# Side-chain swaps in a nanobody modelled against a Ponticaulis DUF3617 protein

The target was a DUF3617 domain-containing protein from Ponticaulis, and the sequence used may represent just one domain of it.

Target sequence: MRTGLLGALALVFSSTAAAQSISLTEGEWTHTRATAVHGDPEIETRTVCVTSDMSETDYTALAARFSEPLFCEPEGVTETETGASFTMNCGLGSMYRSGEGVINIQSAEAYTVEARARLNIPGSARIYSTITETATRTGDC

Starting nanobody (VHH, 114 residues): QVQLQESGGGLVQAGGSLRLSCAASGSDGNFVLMGWYRQAPGKQREFVAISFFGSIVYAGSVKGRFTISRDNAKNTVYLQMNSLEPEDTAVYYCNVWGEKGSYWGQGTQVTVSA

In silico complex, binder last:
């Protein structure tokens, strides 16, 4: 509830339950993304340095980080018991049309994203890719 | 700018084989989704085969007869078409996805006579 605009009692944000602040430990994080339709996944690994400015975040920001390389934007971020669920809409230039995912927070040093996204192919065929990502603090920067 | 050059179409008798090629020139990062589509007269363009992050998916009507493959060094995707049937008659299009978007070839005619 918001106080300032309502006088006595105030607002909380839209359909997203208040996106809780998430604290991630500073340091070097390794992100491992696995992508497949079926069969053995293709694995990509990247590192990022999480600084003090980046350590306080929220589920919308995590979903956006996951979605951006797919040329997609998150929508409908909803808190779950261990993280959040989200949908994503994808731009006309994306190889995806849309998707949905679940973020699970294991600790301040580890989280996962599990997503399913529809390929952007012409016709009536519906082909989905599974995309999973593990983010883990692996050291100091 | 990516440009696609398709080749290998033509006229073939039923039961025969053709191999289509699609060479990409220009640059747009890695091509992680590449595929073949076809459009028969009076029908919508339909998916034939795609290669996506190492996964391969075929339309049910061509599974077991067609094989998609690629040569990443040449940025070229192939479609080996065996046991061709008159129902395979169509214009075949190559499609690839780079980092900046998707690119289509102009199409190559495949005609399978009874």
């Amino acid at each position: 509830m918001r106080t300032g605009l309502l006088g006595a009692l105030a607002l909380v944000f839209s359909s997203t339950a208040a996106a809780q602040s998430i604290s991630l430990t500073e340091g070097e994080w390794t992100h491992t993304r696995a992508t497949a339709v079926h069969g053995d996944p293709e694995i990509e690994t990247r590192t990022v340095c999480v600084t003090s400015d980046m350590s306080e975040t929220d589920y919308t920001a995590l979903a956006a980080r996951f979605s951006e390389p797919l040329f997609c934007e998150p929508e409908g971020v909803t808190e779950t018991e261990t993280g959040a669920s989200f949908t994503m809409n994808c731009g006309l230039g994306s190889m995806y049309r849309s998707g949905e995912g679940v973020i699970n927070i294991q600790s301040a040093e580890a989280y996962t994203v599990e997503a399913r996204a529809r390929l952007n192919i012409p016709g009536s065929a519906r082909i989905y890719s599974t995309i999973t990502e593990t983010a883990t603090r692996t050291g100091d920067c | 700018q990516v440009q696609l050059q398709e080749s290998g179409g033509g006229l073939v008798q039923a039961g025969g084989s053709l191999r289509l090629s699609c060479a990409a020139s220009g640059s747009d990062g890695n091509f992680v989704l590449m595929g073949w589509y076809r459009q028969a007269p009076g029908k919508q363009r339909e998916f034939v085969a795609i290669s996506f992050f190492g996964s391969i998916v075929y339309a049910g009507s061509v599974k077991g007869r067609f094989t998609i493959s690629r040569d990443n060094a040449k940025n070229t995707v192939y479609l080996q078409m065996n046991s061709l049937e008159p129902e395979d008659t169509a214009v075949y299009y190559c499609n690839v996805w780079g980092e900046k978007g998707s690119y289509w070839g102009q199409g190559t005619q495949v005609t399978v006579s009874a």

The site combined strands and loops. Target residues T35, V37, H38 and E42 lay beside the nanobody's CDR2, the loop from G93 to Y96 met all three CDRs, and I121, P122 and I127 rested against the framework. Numbering is sequential along each chain and follows no antibody scheme.

All structures and outcomes were computed, not measured, with each swap judged by how a prediction model rated the interface. Each trial modified the best design so far, called the parent, and was compared with it.

## Trial 1: G98L

G98L, in CDR3, left computed binding about the same. The glycine had no consistent contact, and the leucine only grazed target M95. Nearby, binder K100 came to rest against target F71, and binder G101 formed a backbone-to-backbone hydrogen bond with target G93. These additions brought no clear benefit, and the parent was retained.

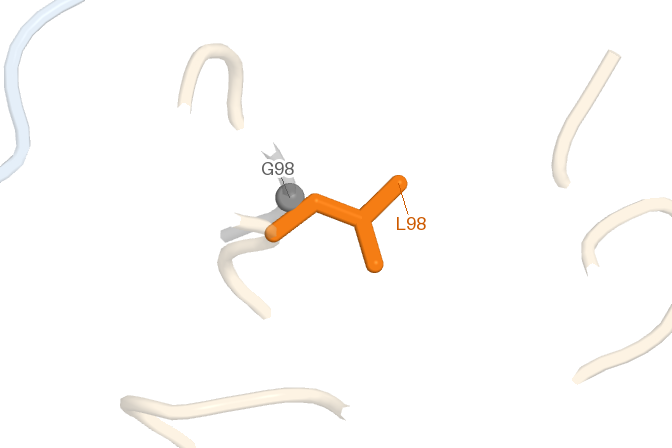
G98L, with no target residue near enough to draw; in the close-ups, old side chains are gray, new ones orange and target residues blue. Here and below, any dashes link polar atoms that lie close in one sampled model; the text goes by what most predictions agree on, which may be fewer bonds.

## Trial 2: V32S and G54D

With V32S in CDR1 and G54D in CDR2, the modelled interface was essentially unchanged. V32 had leaned on target M95, which the smaller, polar serine hardly reached. Where G54 had brushed target E42, the aspartate placed one negative charge close to another. Both changes looked unfavorable chemically, yet the pair was tolerated. Neither was carried forward.

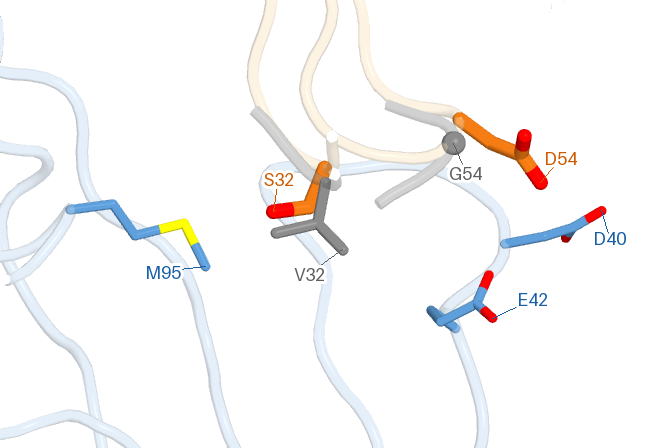
V32S and G54D with target D40, E42 and M95.

## Trial 3: F53A and G101V

F53A in CDR2 and G101V in CDR3 together left the nanobody about as likely to bind, by the model. Alanine still touched target T35 and E42, as the phenylalanine had, and valine, like glycine, only skimmed target G93. Binder K100 gained contact with target F71, while binder F52 and W97 lost target S129 and N120, respectively. The phenyl ring at 53 thus seemed dispensable in this combination. The parent stayed.

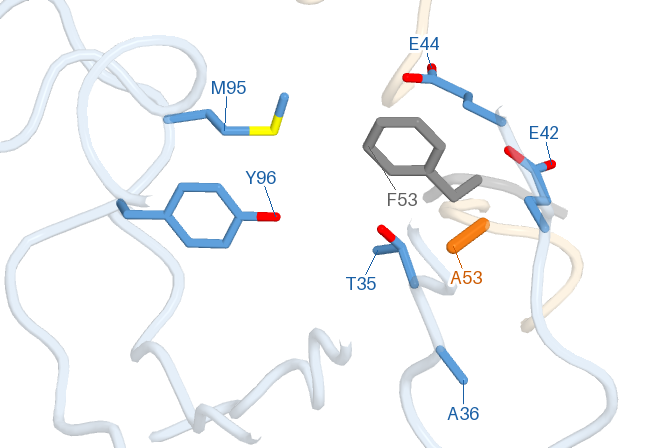
F53A with target residues including T35, E42, E44 and M95.

## Trial 4: V57A

Computed binding went down with V57A in CDR2. The valine had lain against target V37 and I127, linking hydrophobic residues from separate parts of the chain. With alanine, the model could not place the nanobody reliably. Removing two methyl groups probably left this nonpolar patch underfilled, and V57 was kept.

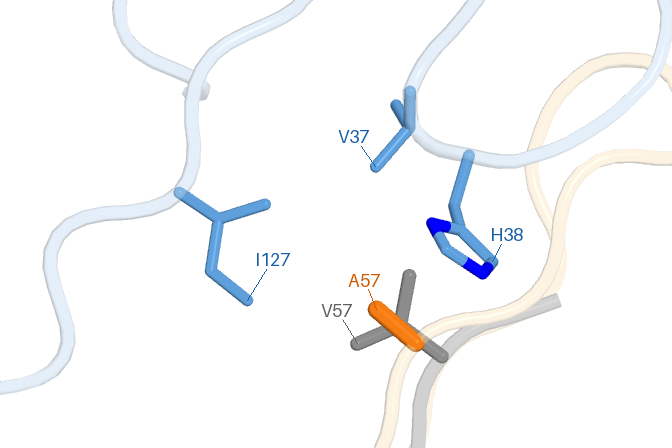
V57A with target V37, H38 and I127.

## Trial 5: F53Y

The modelled interface improved with F53Y. Tyrosine preserved the phenylalanine's contacts with target T35 and E42, also touched M95, and hydrogen-bonded to E44. The two residues differ by only a hydroxyl, so the gain plausibly came from a donor held far enough out to reach that carboxylate. This variant became the parent.

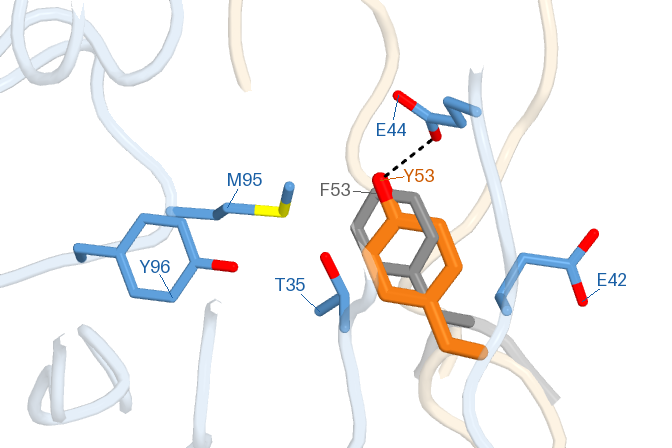
F53Y with target T35, E42, E44, M95 and Y96.

## Trial 6: Y53S

Y53S made the nanobody less likely to bind, by the model. Serine still touched target T35 and E42 and hydrogen-bonded to E42, but it lacked the tyrosine's bond to E44 and its contact with M95. Binder L33 also lost contact with M95. A hydroxyl close to the backbone apparently could not replace one at the tip of a ring, so Y53 remained.

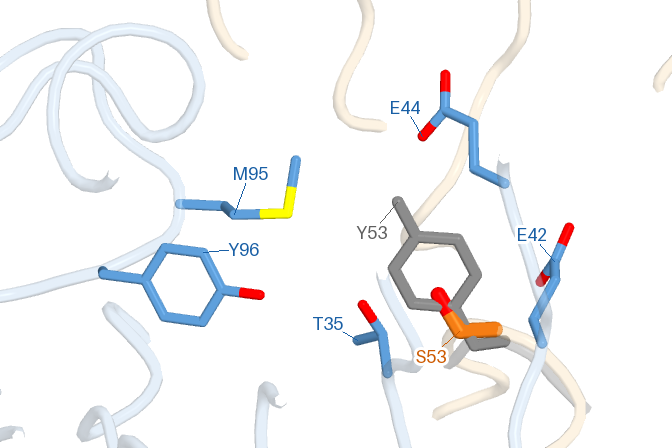
Y53S with target T35, E42, E44, M95 and Y96.

## Trial 7: L33I and Y53S

When L33I in CDR1 accompanied Y53S, computed binding went down sharply. In the parent, both L33 and Y53 met target M95, and the variant yielded no dependable binding arrangement. The fall exceeded that for Y53S alone, suggesting that isoleucine added a cost in this background. Its branch near the backbone may have fitted less well than leucine's. The variant was discarded.

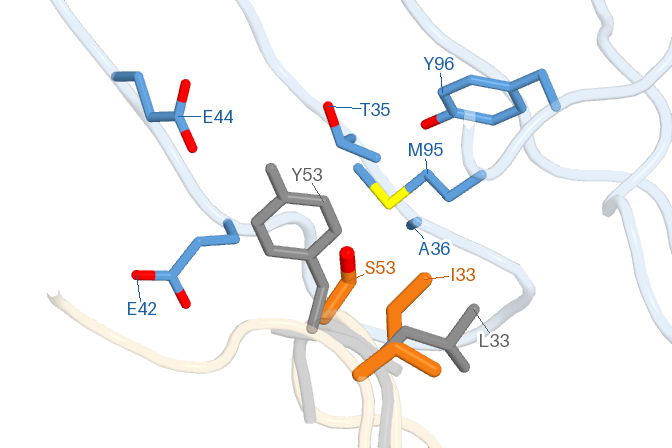
L33I and Y53S, laid onto the parent's pose, with target residues including T35, E42, E44 and M95.

## Trial 8: V32Q and Y53D

The modelled interface deteriorated greatly with V32Q and Y53D. The model no longer settled on a trustworthy complex, so the new contacts could not be read. Glutamine replaced a nonpolar neighbor of target M95, while aspartate removed the tyrosine's hydrogen bond to target E44 and introduced negative charge where E42 and E44 had been close. Repulsion was a plausible contributor, but the swaps were not tested separately. Both were dropped.

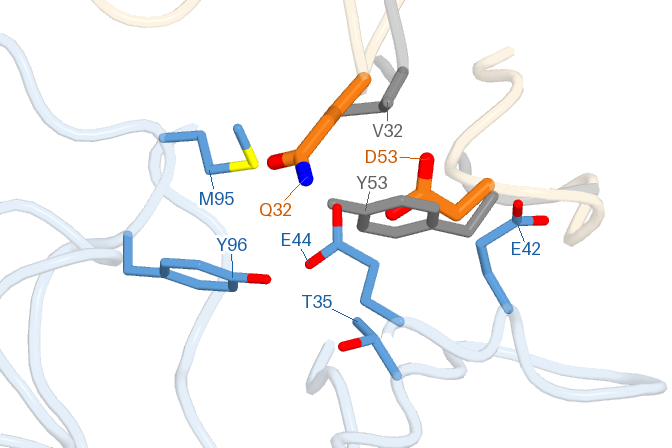
V32Q and Y53D with target T35, E42, E44, M95 and Y96.

## Trial 9: L33A and G101R

By the model, the variant carrying L33A and G101R was far less likely to bind. L33 had rested on target M95, G101 had lain at the fringe of target G93, and the variant's placement was uncertain. Lost hydrophobic contact at 33 would agree with trial 7, although a bulky, charged arginine at 101 could also have interfered. The parent was retained.

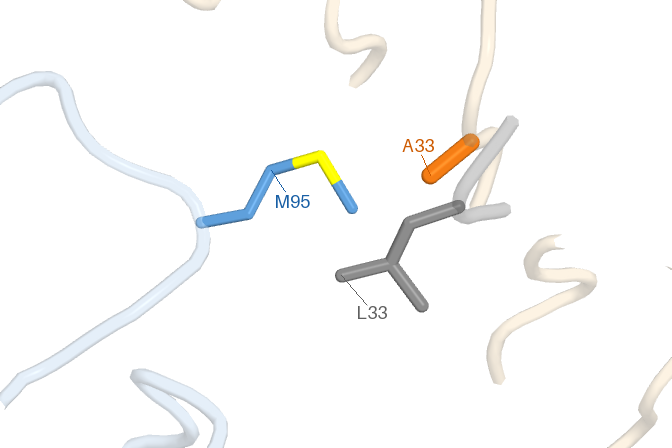
L33A with target M95.

## Trial 10: N30R and I56L

Computed binding went up with N30R in CDR1 and I56L in CDR2. N30 had made no lasting contact, whereas the longer, positively charged arginine formed a salt bridge with target E44. Position 56 hydrogen-bonded to target H38 through its backbone both before and after the swap. The salt bridge was therefore the likelier explanation, though its effect was not isolated. Both swaps entered the parent.

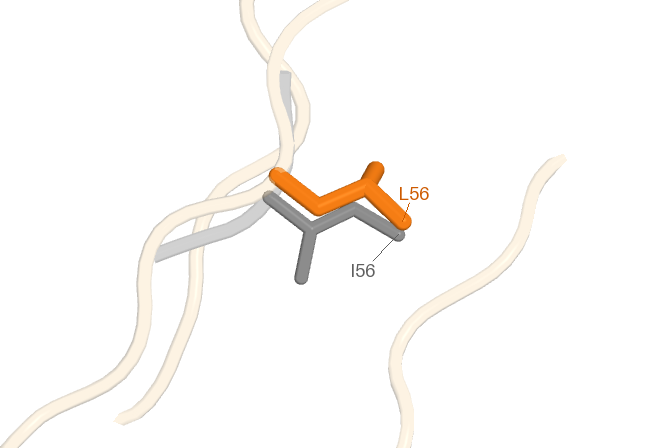
I56L, with no target residue near enough to draw.

## Trial 11: F52E

F52E, in CDR2, caused a large deterioration of the modelled interface. The phenylalanine had sat at the center of the site among target T35, V37, M95, Y96, L119 and S129. With glutamate, no convincing complex was predicted. Exchanging the ring for a carboxylate probably both removed packing and made this largely nonpolar surface costly to cover. F52 was kept.

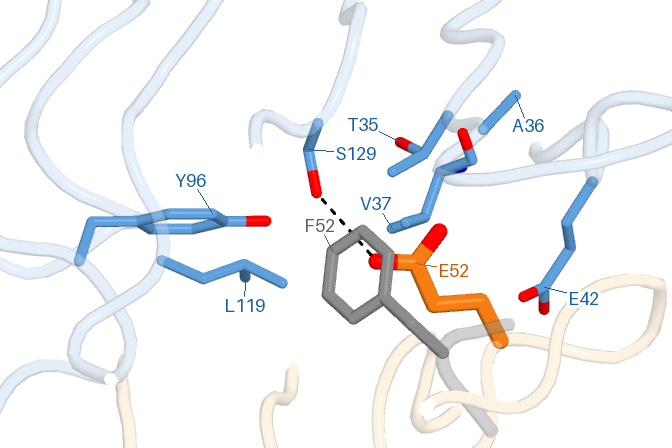
F52E with target residues including T35, V37, Y96, L119 and S129.

## Trial 12: F52L and S55A

F52L together with S55A, also in CDR2, sent computed binding steeply down. Leucine retained target V37, M95 and L119 but lost T35, Y96 and S129. S55 had rested against target V37 and hydrogen-bonded to the backbone of V37 and H38, whereas alanine, lacking a hydroxyl, only brushed them. Binder Y53 regained contact with M95, which it had lacked in this parent. Either the smaller side chain at 52 or the lost hydrogen bonds could have driven the decline, and neither swap was adopted.

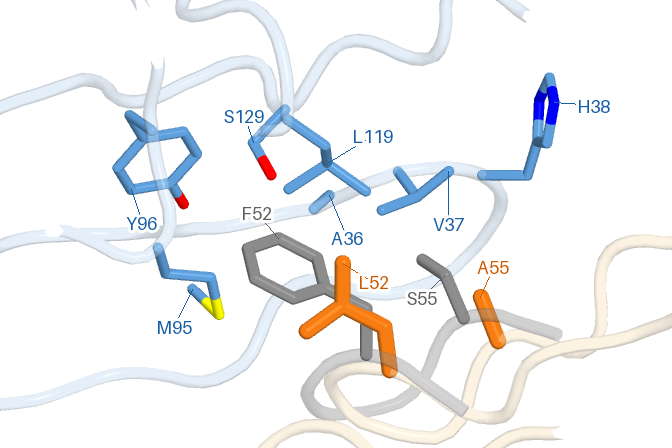
F52L and S55A with target residues including V37, H38, M95, Y96, L119 and S129.

## Trial 13: Y53T and V57I

The pairing of Y53T and V57I was much less likely to bind, by the model. Threonine touched only target E42, giving up the tyrosine's contact with T35 and hydrogen bond to E44. Isoleucine met target V37 and I127 as valine had. In addition, binder F52 lost target Y96 and S129, and binder S55 lost its bond to the V37 backbone. CDR2 seemed to sit less snugly, whether from the shorter residue at 53, the larger one at 57, or both. The parent stayed.

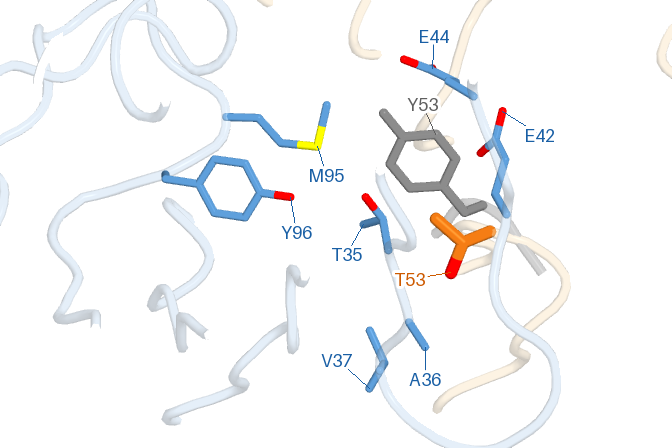
Y53T with target residues including T35, V37, E42, E44 and M95.

## Trial 14: G101S

G101S made no appreciable difference to computed binding. Serine, like glycine, had only glancing contact with target G93. As in trial 3, this peripheral position appeared to accept a small side chain without profiting from it. The swap was not carried forward.

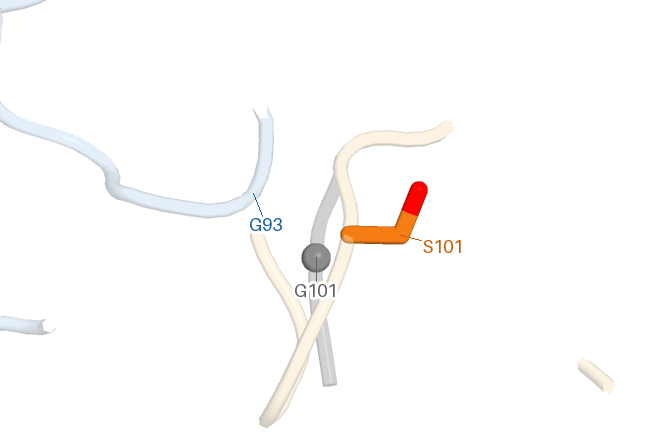
G101S with target G93.

## Trial 15: G54R and K100R

With G54R in CDR2 and K100R in CDR3, the modelled interface improved greatly. G54 had scarcely reached target E42, but arginine lay against both D40 and E42 and formed a salt bridge with D40. Neither lysine nor arginine at 100 held a stable contact. This pointed to R54, although the swaps were only tested together. Since aspartate at 54 had been tolerated in trial 2, the gain may have depended on arginine's reach as well as its charge. Both swaps were kept.

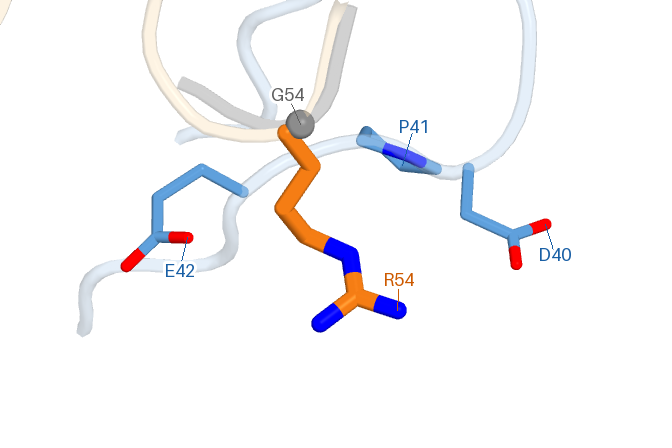
G54R with target D40, P41 and E42.

## Final design

The best design was that of trial 15, carrying N30R, F53Y, G54R, I56L and K100R. Its interface was predicted with confidence, and it was far more likely to bind than the starting nanobody, by the model.

Final sequence: QVQLQESGGGLVQAGGSLRLSCAASGSDGRFVLMGWYRQAPGKQREFVAISFYRSLVYAGSVKGRFTISRDNAKNTVYLQMNSLEPEDTAVYYCNVWGERGSYWGQGTQVTVSA

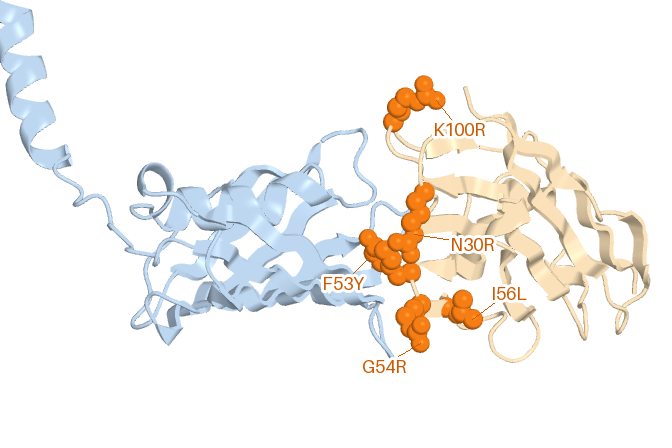
The final complex, with the target pale blue, the nanobody pale orange and the side chains that differ from the start as orange spheres.

## What the predictions favored for this target

The predictions favored a hydrophobic center built on binder F52, with V57 against target V37 and I127, and L33 against target M95. Binder S55 and the backbone at 56 hydrogen-bonded to the target's V37–H38 segment. Binder Y37, F47, I50 and W104 covered the patch around target I121, P122 and I127, and W97 met the G93–M95 loop, but none of these five was varied.

Beside that center, the target's acidic D40, E42 and E44 were best matched by long side chains that were positively charged or could donate hydrogen bonds. In the final model, binder R54 paired with D40, and R30 with both E42 and E44. Tyrosine was preferred at 53, although its hydrogen bond to E44 no longer appeared in that model.

The clearest swaps to avoid were glutamate at 52, alanine at 57 and serine in place of Y53. Aspartate or threonine at 53, leucine at 52, alanine at 55 and replacements of L33 also warranted caution, though each was tested only alongside another swap. Leucine at 98 and serine at 101, on the margins of the interface, offered no predicted gain.